# Designing an antibody against SmtB

The target is SmtB, a helix-turn-helix transcriptional repressor from Corynebacterium. The site is largely helical and mixes hydrophobic and charged side chains.

Target sequence: MPEHTDASSALHAHNRAASTVLGALGSEIRISILALLIEREYLVSELVTQLHRPQPLISQHLRVLKNAGIVVSHPQGRSRCYRLRTPELSDLFREIISLAATAHQYLPPATSAHTATQSDVD

Starting antibody Fv: VH: QVQLQESGPGLVKPSETLSLTCTVSGFSVNLYYIHWVRQAPGKGLEWLGVIFLTFLKKYNTPFTSRLTISVDTSKNQFSLKLSSVTAADTAVYYCARSEQGAFDHWGQGTLVTVSS VL: EIVLTQSPDFQSVTPKEKVTITCRASQSVGNLLHWYQQKPDQSPKLLIKHANELLSGIPSRFSGSGSGTDFTLTINSLEAEDAATYYCQQNKPALGTFGQGTKLEIK

Modelled complex:
Amino acid sequence: MPEHTDASSALHAHNRAASTVLGALGSEIRISILALLIEREYLVSELVTQLHRPQPLISQHLRVLKNAGIVVSHPQGRSRCYRLRTPELSDLFREIISLAATAHQYLPPATSAHTATQSDVD
Amino acid sequence: QVQLQESGPGLVKPSETLSLTCTVSGFSVNLYYIHWVRQAPGKGLEWLGVIFLTFLKKYNTPFTSRLTISVDTSKNQFSLKLSSVTAADTAVYYCARSEQGAFDHWGQGTLVTVSS
Amino acid sequence: EIVLTQSPDFQSVTPKEKVTITCRASQSVGNLLHWYQQKPDQSPKLLIKHANELLSGIPSRFSGSGSGTDFTLTINSLEAEDAATYYCQQNKPALGTFGQGTKLEIK
């Protein structure tokens, strides 16, 4: 009987969890971080080098991904190494990119894609 | 069924540019890390470079000044250009797809000979 | 840069024997070490990824072990079709370096 508790409460919990994951993915820089992480784990310093972005910004976005349960970290020497929490997240990432490639042909030109990176700083 | 196939001229003159194309099927070129690897006759495998999402490129250090890797998503192809070739660039050239860092699918390879 | 050194360069072995090939990395690569088989006039074939994960369809006589800098490919009860050159490869950092290869011949 407990597994059949209030269906409305279970629905809200699922929606909140999904919203958290989708919110963590809704950033150009976080998508770029994930593009690297589908290949292998990275040190923060390596991500900084590969993406040409400041370390405080990279660390901030890694924290968002970690808090959403998308990535995990472990210490490696004096730095931290990040990877996808499960390898199956690679397939999810590819489906998102595939969908985005299809949807791109329907986006308005110029005005929206470049302003999204400014919202990632908050 | 994932397949990769290299194509290009078999003979290139010294100092010219070597150009190769890899045509793939069973996946989209922009969704996977795709690499060029070569093998000189009787020698080992040498990694040349990688591309992902058209902008994530990395080249092996000796080749950074001569190598360009690019993608044409409309043709599901990616390409290699190697400038200023010498006899040392004679090799079988492979394209390969990686998954989690390992090269799980390879083309059949194409021999390029650099000779006057 | 990371150098992978394989041992031996060449080995002639009798069928049914156990064969061990080693790969030593000049720096730690964690478990980011992969093994390939290449038969004459063929493309390389992935056998083992991440040091010890055997690919589907690869015979169970193949196994891998090691981490960090020292890795081993083992072939239990060698078969004639295993005559090939074997390569290790790493991608830490994001460069795909290969060992120089180990050629096995069967007698």

All structures and binding effects here are computed, and none is measured. Numbering runs sequentially along each chain, and antibody residues are marked heavy or light. Each variant is made from, and compared with, the best design so far, called the incumbent.

Variant 1. What happens on changing heavy phenylalanine 55 to tryptophan in CDR-H2? Result: it comes out ahead in the prediction and becomes the incumbent. Phenylalanine has no stable target contact, and the larger ring only grazes target Ser32, so the contacts explain little of the gain.

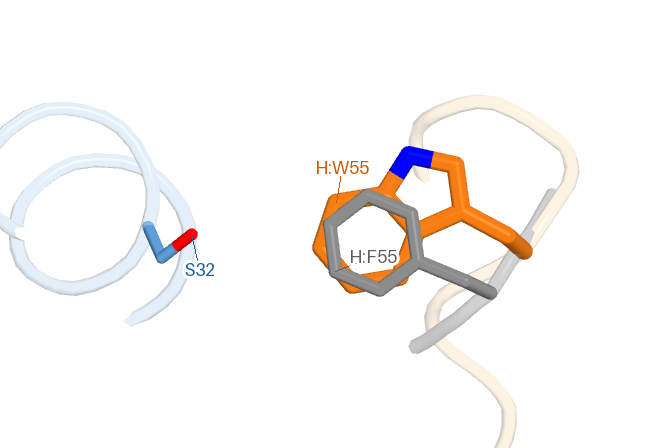
Heavy phenylalanine 55 to tryptophan beside target Ser32, with the old side chain gray, the new one orange and the target blue. Here and below, any dashes link polar atoms that lie close in one sampled model; only those that persist from model to model count as bonds in the text.

Variant 2. How does heavy tyrosine 32 to aspartate, in CDR-H1, fare? Result: the calculation strongly disfavors it. Tyrosine rests against target Arg94, whereas the variant yields no reliable pose. A short acid may be a poor substitute for that ring, despite its complementary charge.

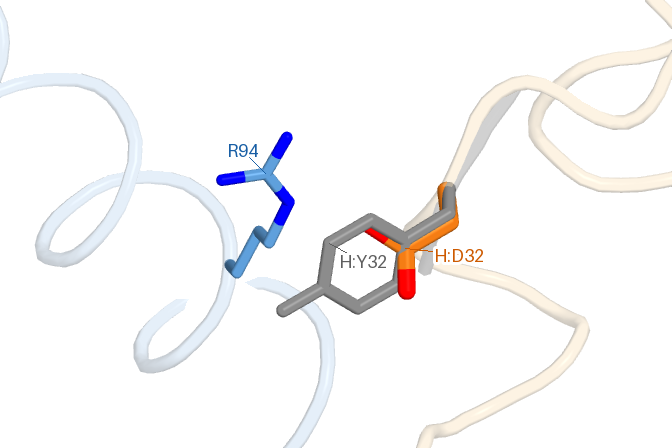
Heavy tyrosine 32 to aspartate near target Arg94, overlaid on the incumbent's pose.

Variant 3. What about heavy leucine 56 to tryptophan in CDR-H2? Result: it falls far behind in the prediction. Leucine lies against target Leu36. Tryptophan may be too bulky for this hydrophobic contact, though there is no dependable pose to confirm it.

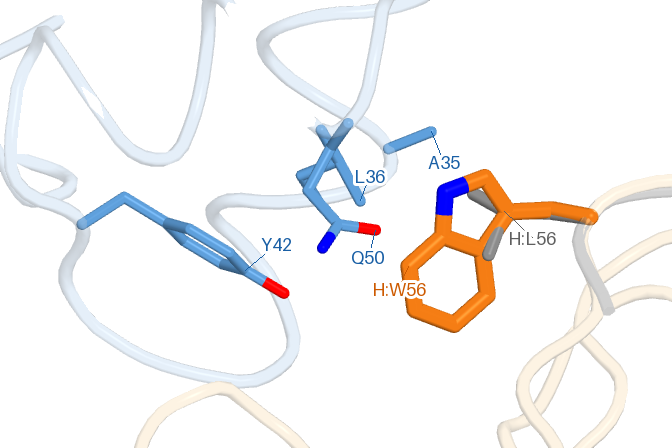
Heavy leucine 56 to tryptophan, overlaid on the incumbent's pose near target Ala35, Leu36, Tyr42 and Gln50.

Variant 4. What does heavy tyrosine 32 to arginine do? Result: predicted binding is about unchanged, and the incumbent stays. Arginine also leans on target Arg94, despite their like charges. New contacts from heavy Leu53, Trp55 and Gly101 may offset the repulsion.

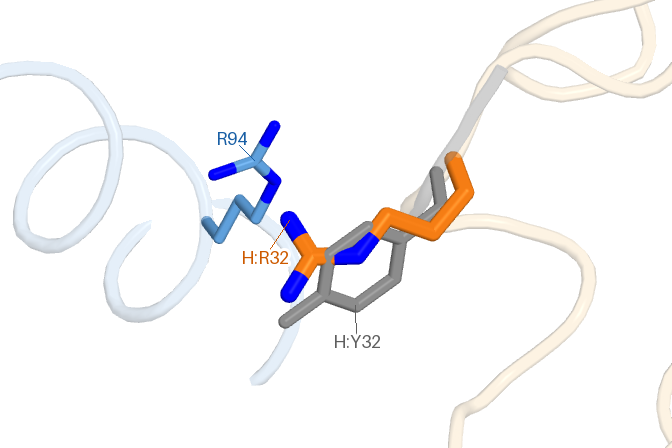
Heavy tyrosine 32 to arginine beside target Arg94.

Variant 5. How do heavy leucine 53 to tryptophan (CDR-H2) and heavy glycine 101 to tyrosine (CDR-H3) fare together? Result: the pair is heavily disfavored by the calculation. In the incumbent, leucine touches target Ile97 and glycine forms a backbone-to-backbone hydrogen bond with target Glu39. The variant cannot be placed reliably, and either added ring could be responsible.

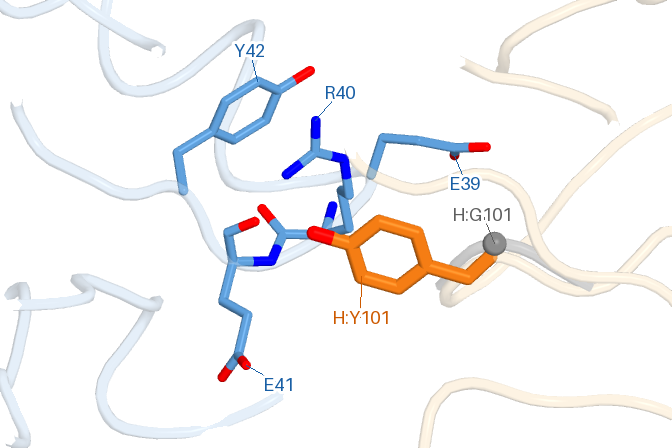
Heavy glycine 101 to tyrosine, overlaid on the incumbent's pose near target Glu39 through Tyr42.

Variant 6. What follows from light lysine 92 to arginine in CDR-L3? Result: it is predicted to improve binding greatly and is kept. Lysine only brushes target Arg40, Glu46 and Gln76. Arginine forms salt bridges with target Glu41 and Glu46, its broad charged tip apparently gaining more than it loses by approaching Arg40. Heavy Leu53 also picks up target Phe93.

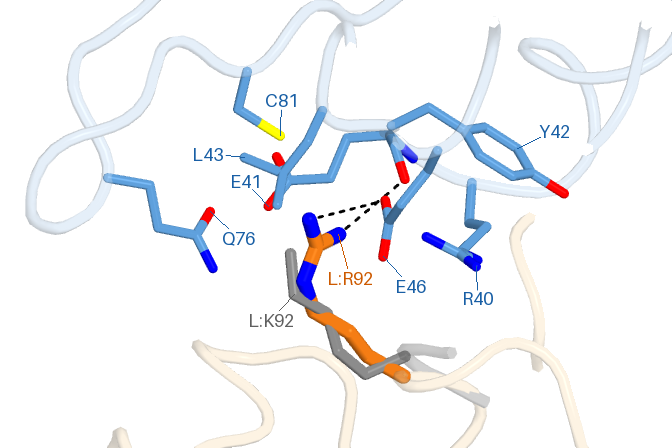
Light lysine 92 to arginine among target Arg40, Glu41, Glu46 and Gln76.

Variant 7. What is the effect of heavy phenylalanine 52 to leucine in CDR-H2? Result: it comes out behind in the prediction. The ring spans target Ala35, Ile38 and Phe93, while leucine reaches only Ala35, probably covering too little of this hydrophobic patch.

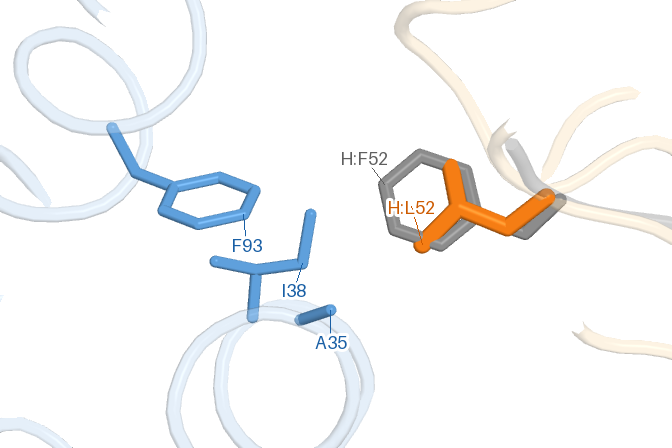
Heavy phenylalanine 52 to leucine with target Ala35, Ile38 and Phe93.

Variant 8. What about light proline 93 to serine in CDR-L3? Result: the calculation favors it, and it joins the incumbent. Proline skims target Arg40, and serine makes no lasting contact. However, neighboring light Arg92 gains a backbone hydrogen bond to Arg40, suggesting that removing the rigid proline lets the loop adjust.

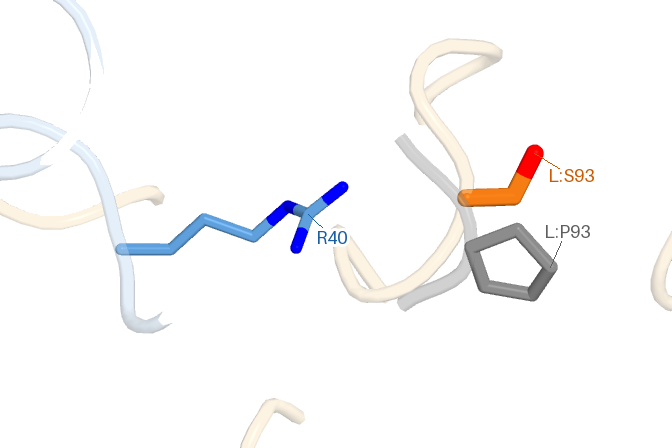
Light proline 93 to serine near target Arg40.

Variant 9. How does heavy tyrosine 32 to glutamate fare? Result: it is predicted to impair binding severely. Glutamate keeps the packing against target Arg94 and adds a salt bridge, but heavy Glu99 loses its own bridge there. The acids may compete for one partner, and new hydrogen bonds from heavy Lys58 and Gly101 do not compensate.

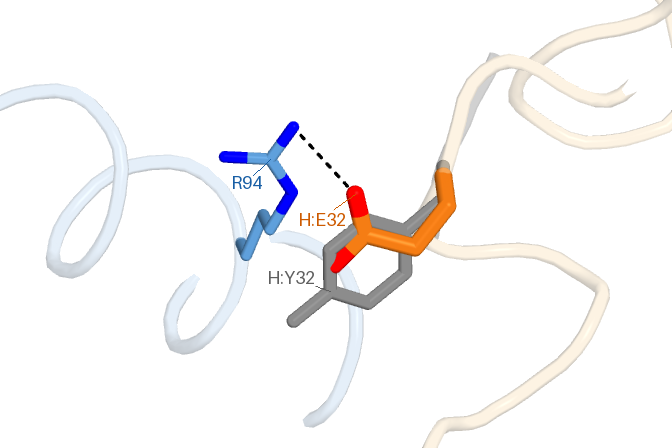
Heavy tyrosine 32 to glutamate beside target Arg94.

Variant 10. What comes of pairing heavy tyrosine 33 to tryptophan (CDR-H1) with heavy glutamate 99 to arginine (CDR-H3)? Result: the calculation disfavors the pair. Tryptophan retains tyrosine's contacts with target Ala35, Ile38 and Glu39 and adds Leu36. Arginine trades the salt bridge with target Arg94 for one with target Asp91, while staying close to Arg94. Repulsion is plausible, but neither replacement is tested alone.

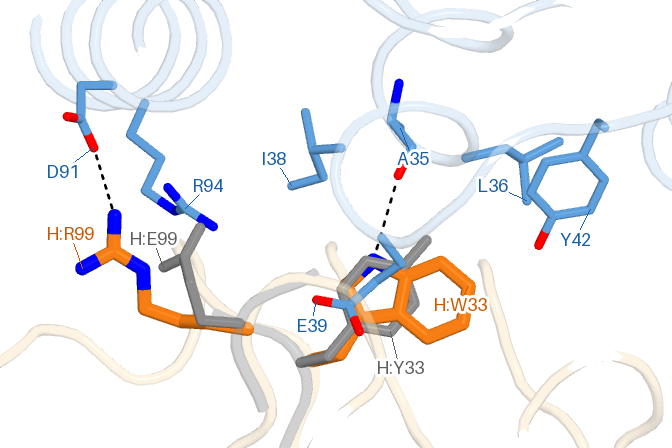
Heavy tyrosine 33 to tryptophan and glutamate 99 to arginine, with target Ala35, Leu36, Asp91 and Arg94.

Variant 11. What does light arginine 92 to leucine do? Result: the prediction puts it far behind. The backbone hydrogen bond to target Arg40 survives, but an uncharged side chain cannot form the salt bridges to target Glu41 and Glu46, which likely explains the drop.

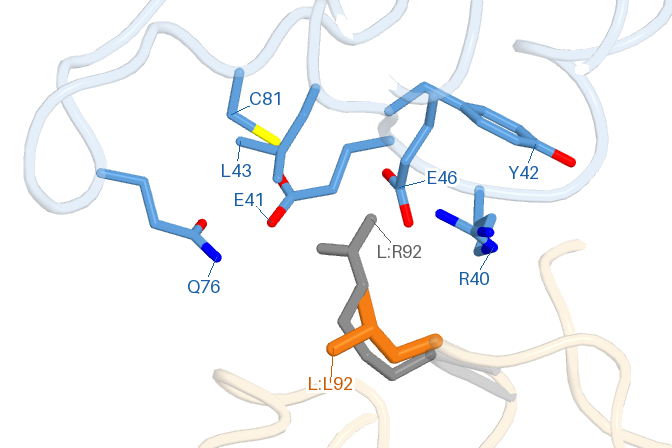
Light arginine 92 to leucine among target Arg40, Glu41 and Glu46.

Variant 12. What happens with light leucine 32 to valine in CDR-L1? Result: it is predicted to impair binding. The shorter valine loses leucine's contact with target Arg40, and light Arg92 loses its bridge to target Glu41. Leucine's reach may help hold this region together.

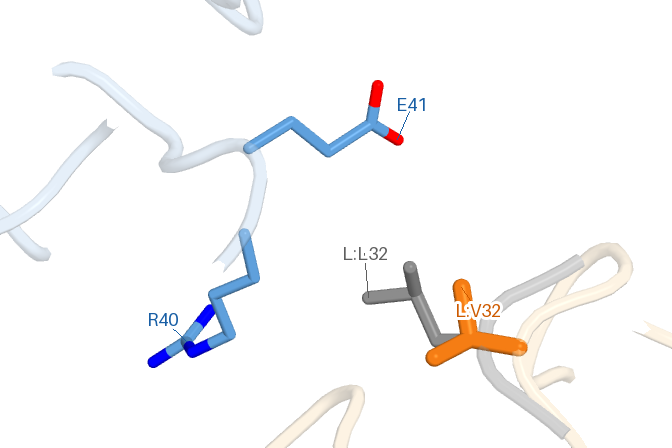
Light leucine 32 to valine near target Arg40 and Glu41.

Variant 13. How does heavy glycine 101 to glutamate fare? Result: it is strongly disfavored by the calculation. Glutamate keeps the backbone bond with target Glu39, touches target Arg40 and hydrogen-bonds to the backbone of target Glu41, but the pose moves. Accommodating a side chain here may cost more than the new contacts return.

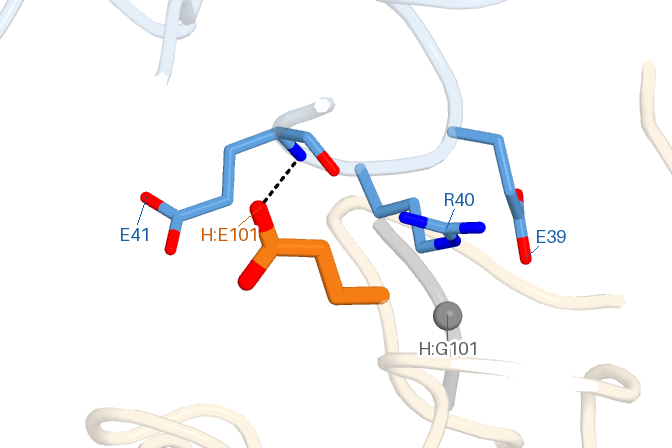
Heavy glycine 101 to glutamate with target Glu39, Arg40 and Glu41.

Variant 14. What about light arginine 92 to tyrosine? Result: it comes out far behind in the prediction. Tyrosine keeps the backbone bond to target Arg40 and hydrogen-bonds to target Gln76, but both salt bridges vanish and light Leu32 no longer rests on Arg40. A neutral hydrogen bond seems a poor exchange for positive charge.

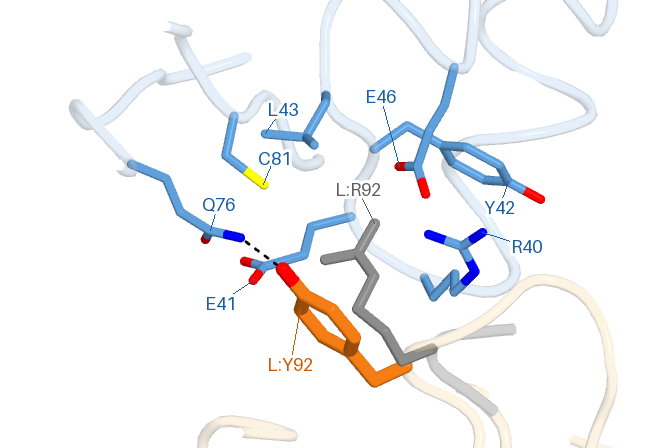
Light arginine 92 to tyrosine among target Arg40, Glu41, Glu46 and Gln76.

Variant 15. What is the effect of heavy tyrosine 33 to phenylalanine? Result: the calculation disfavors it. The ring still meets target Ile38 and Glu39, but without the hydroxyl it loses the hydrogen bond to the backbone of target Ala35. That loss apparently outweighs a new bond between heavy Lys58 and target Gln50.

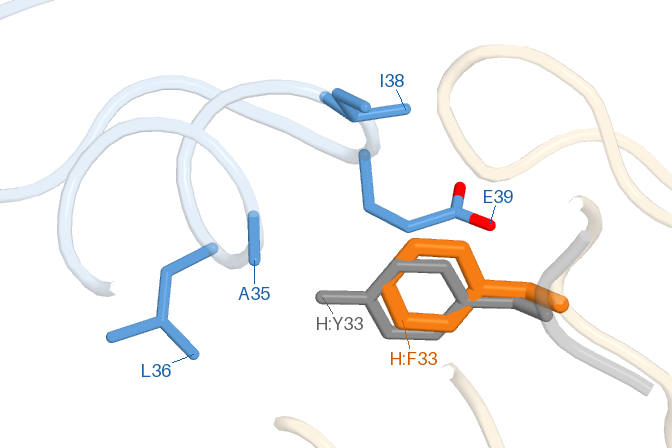
Heavy tyrosine 33 to phenylalanine with target Ala35, Ile38 and Glu39.

Variant 16. How do heavy glutamine 100 to arginine (CDR-H3) and light alanine 94 to aspartate (CDR-L3) fare together? Result: they come out ahead in the prediction, and both are kept. Glutamine only grazes target Ile38, Glu39 and Pro87, whereas arginine settles against Pro87. Where alanine had no stable contact, aspartate forms a salt bridge with target Arg40 and a hydrogen bond with target Gln50. Heavy Gly101 gains another bond to Glu39, while light Arg92 loses its bridge to target Glu41. Neither replacement can be credited separately.

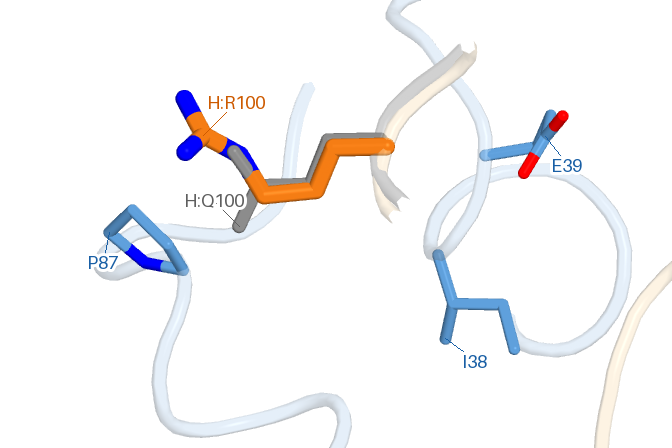
Heavy glutamine 100 to arginine with target Ile38, Glu39 and Pro87.

Variant 17. What does heavy leucine 31 to phenylalanine, in CDR-H1, do? Result: it is predicted to impair binding greatly. Phenylalanine keeps leucine's backbone hydrogen bond to target Arg94 and its packing against target Arg94 and Ile97, and adds target Ser98. These contacts do not explain the loss.

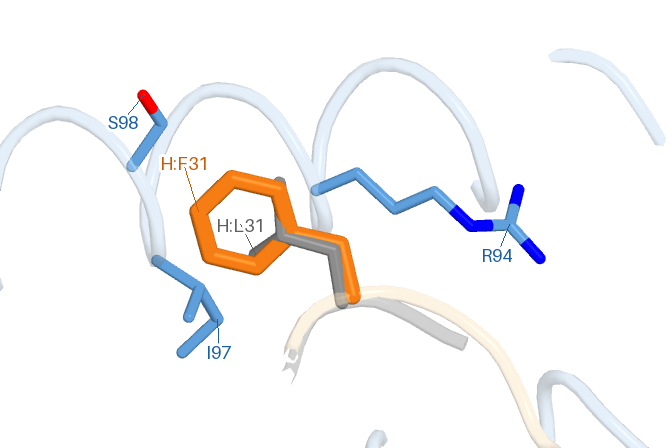
Heavy leucine 31 to phenylalanine with target Arg94, Ile97 and Ser98.

The best design overall is variant 16, far ahead of the start in the prediction and with a confidently modelled interface. It carries heavy Trp55 and Arg100, and light Arg92, Ser93 and Asp94.

Final sequence: VH: QVQLQESGPGLVKPSETLSLTCTVSGFSVNLYYIHWVRQAPGKGLEWLGVIFLTWLKKYNTPFTSRLTISVDTSKNQFSLKLSSVTAADTAVYYCARSERGAFDHWGQGTLVTVSS VL: EIVLTQSPDFQSVTPKEKVTITCRASQSVGNLLHWYQQKPDQSPKLLIKHANELLSGIPSRFSGSGSGTDFTLTINSLEAEDAATYYCQQNRSDLGTFGQGTKLEIK

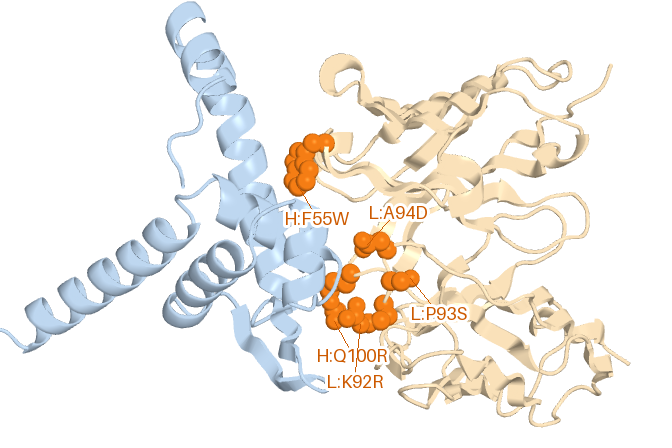
The final complex, with the target pale blue, the antibody pale orange and side chains that differ from the start as orange spheres.

What does SmtB want from a binder? Around target Ala35, Ile38 and Phe93, the predictions favor aromatic rings: heavy Phe52, and heavy Tyr33 with its hydroxyl. At target Arg94, they favor a salt bridge from heavy Glu99 and packing from heavy Tyr32, where arginine is also tolerated. Around target Arg40 and Glu46, they favor arginine at light 92, serine over proline at light 93 and the reach of light Leu32. Heavy Trp55 is favored too, as are heavy Arg100 and light Asp94 as a pair.

The predictions argue against acids at heavy 32, uncharged residues at light 92, aromatic replacements for heavy Leu31 or Leu56, and giving up heavy Gly101, whose backbone meets target Glu39. Extra contacts alone do not assure better predicted binding.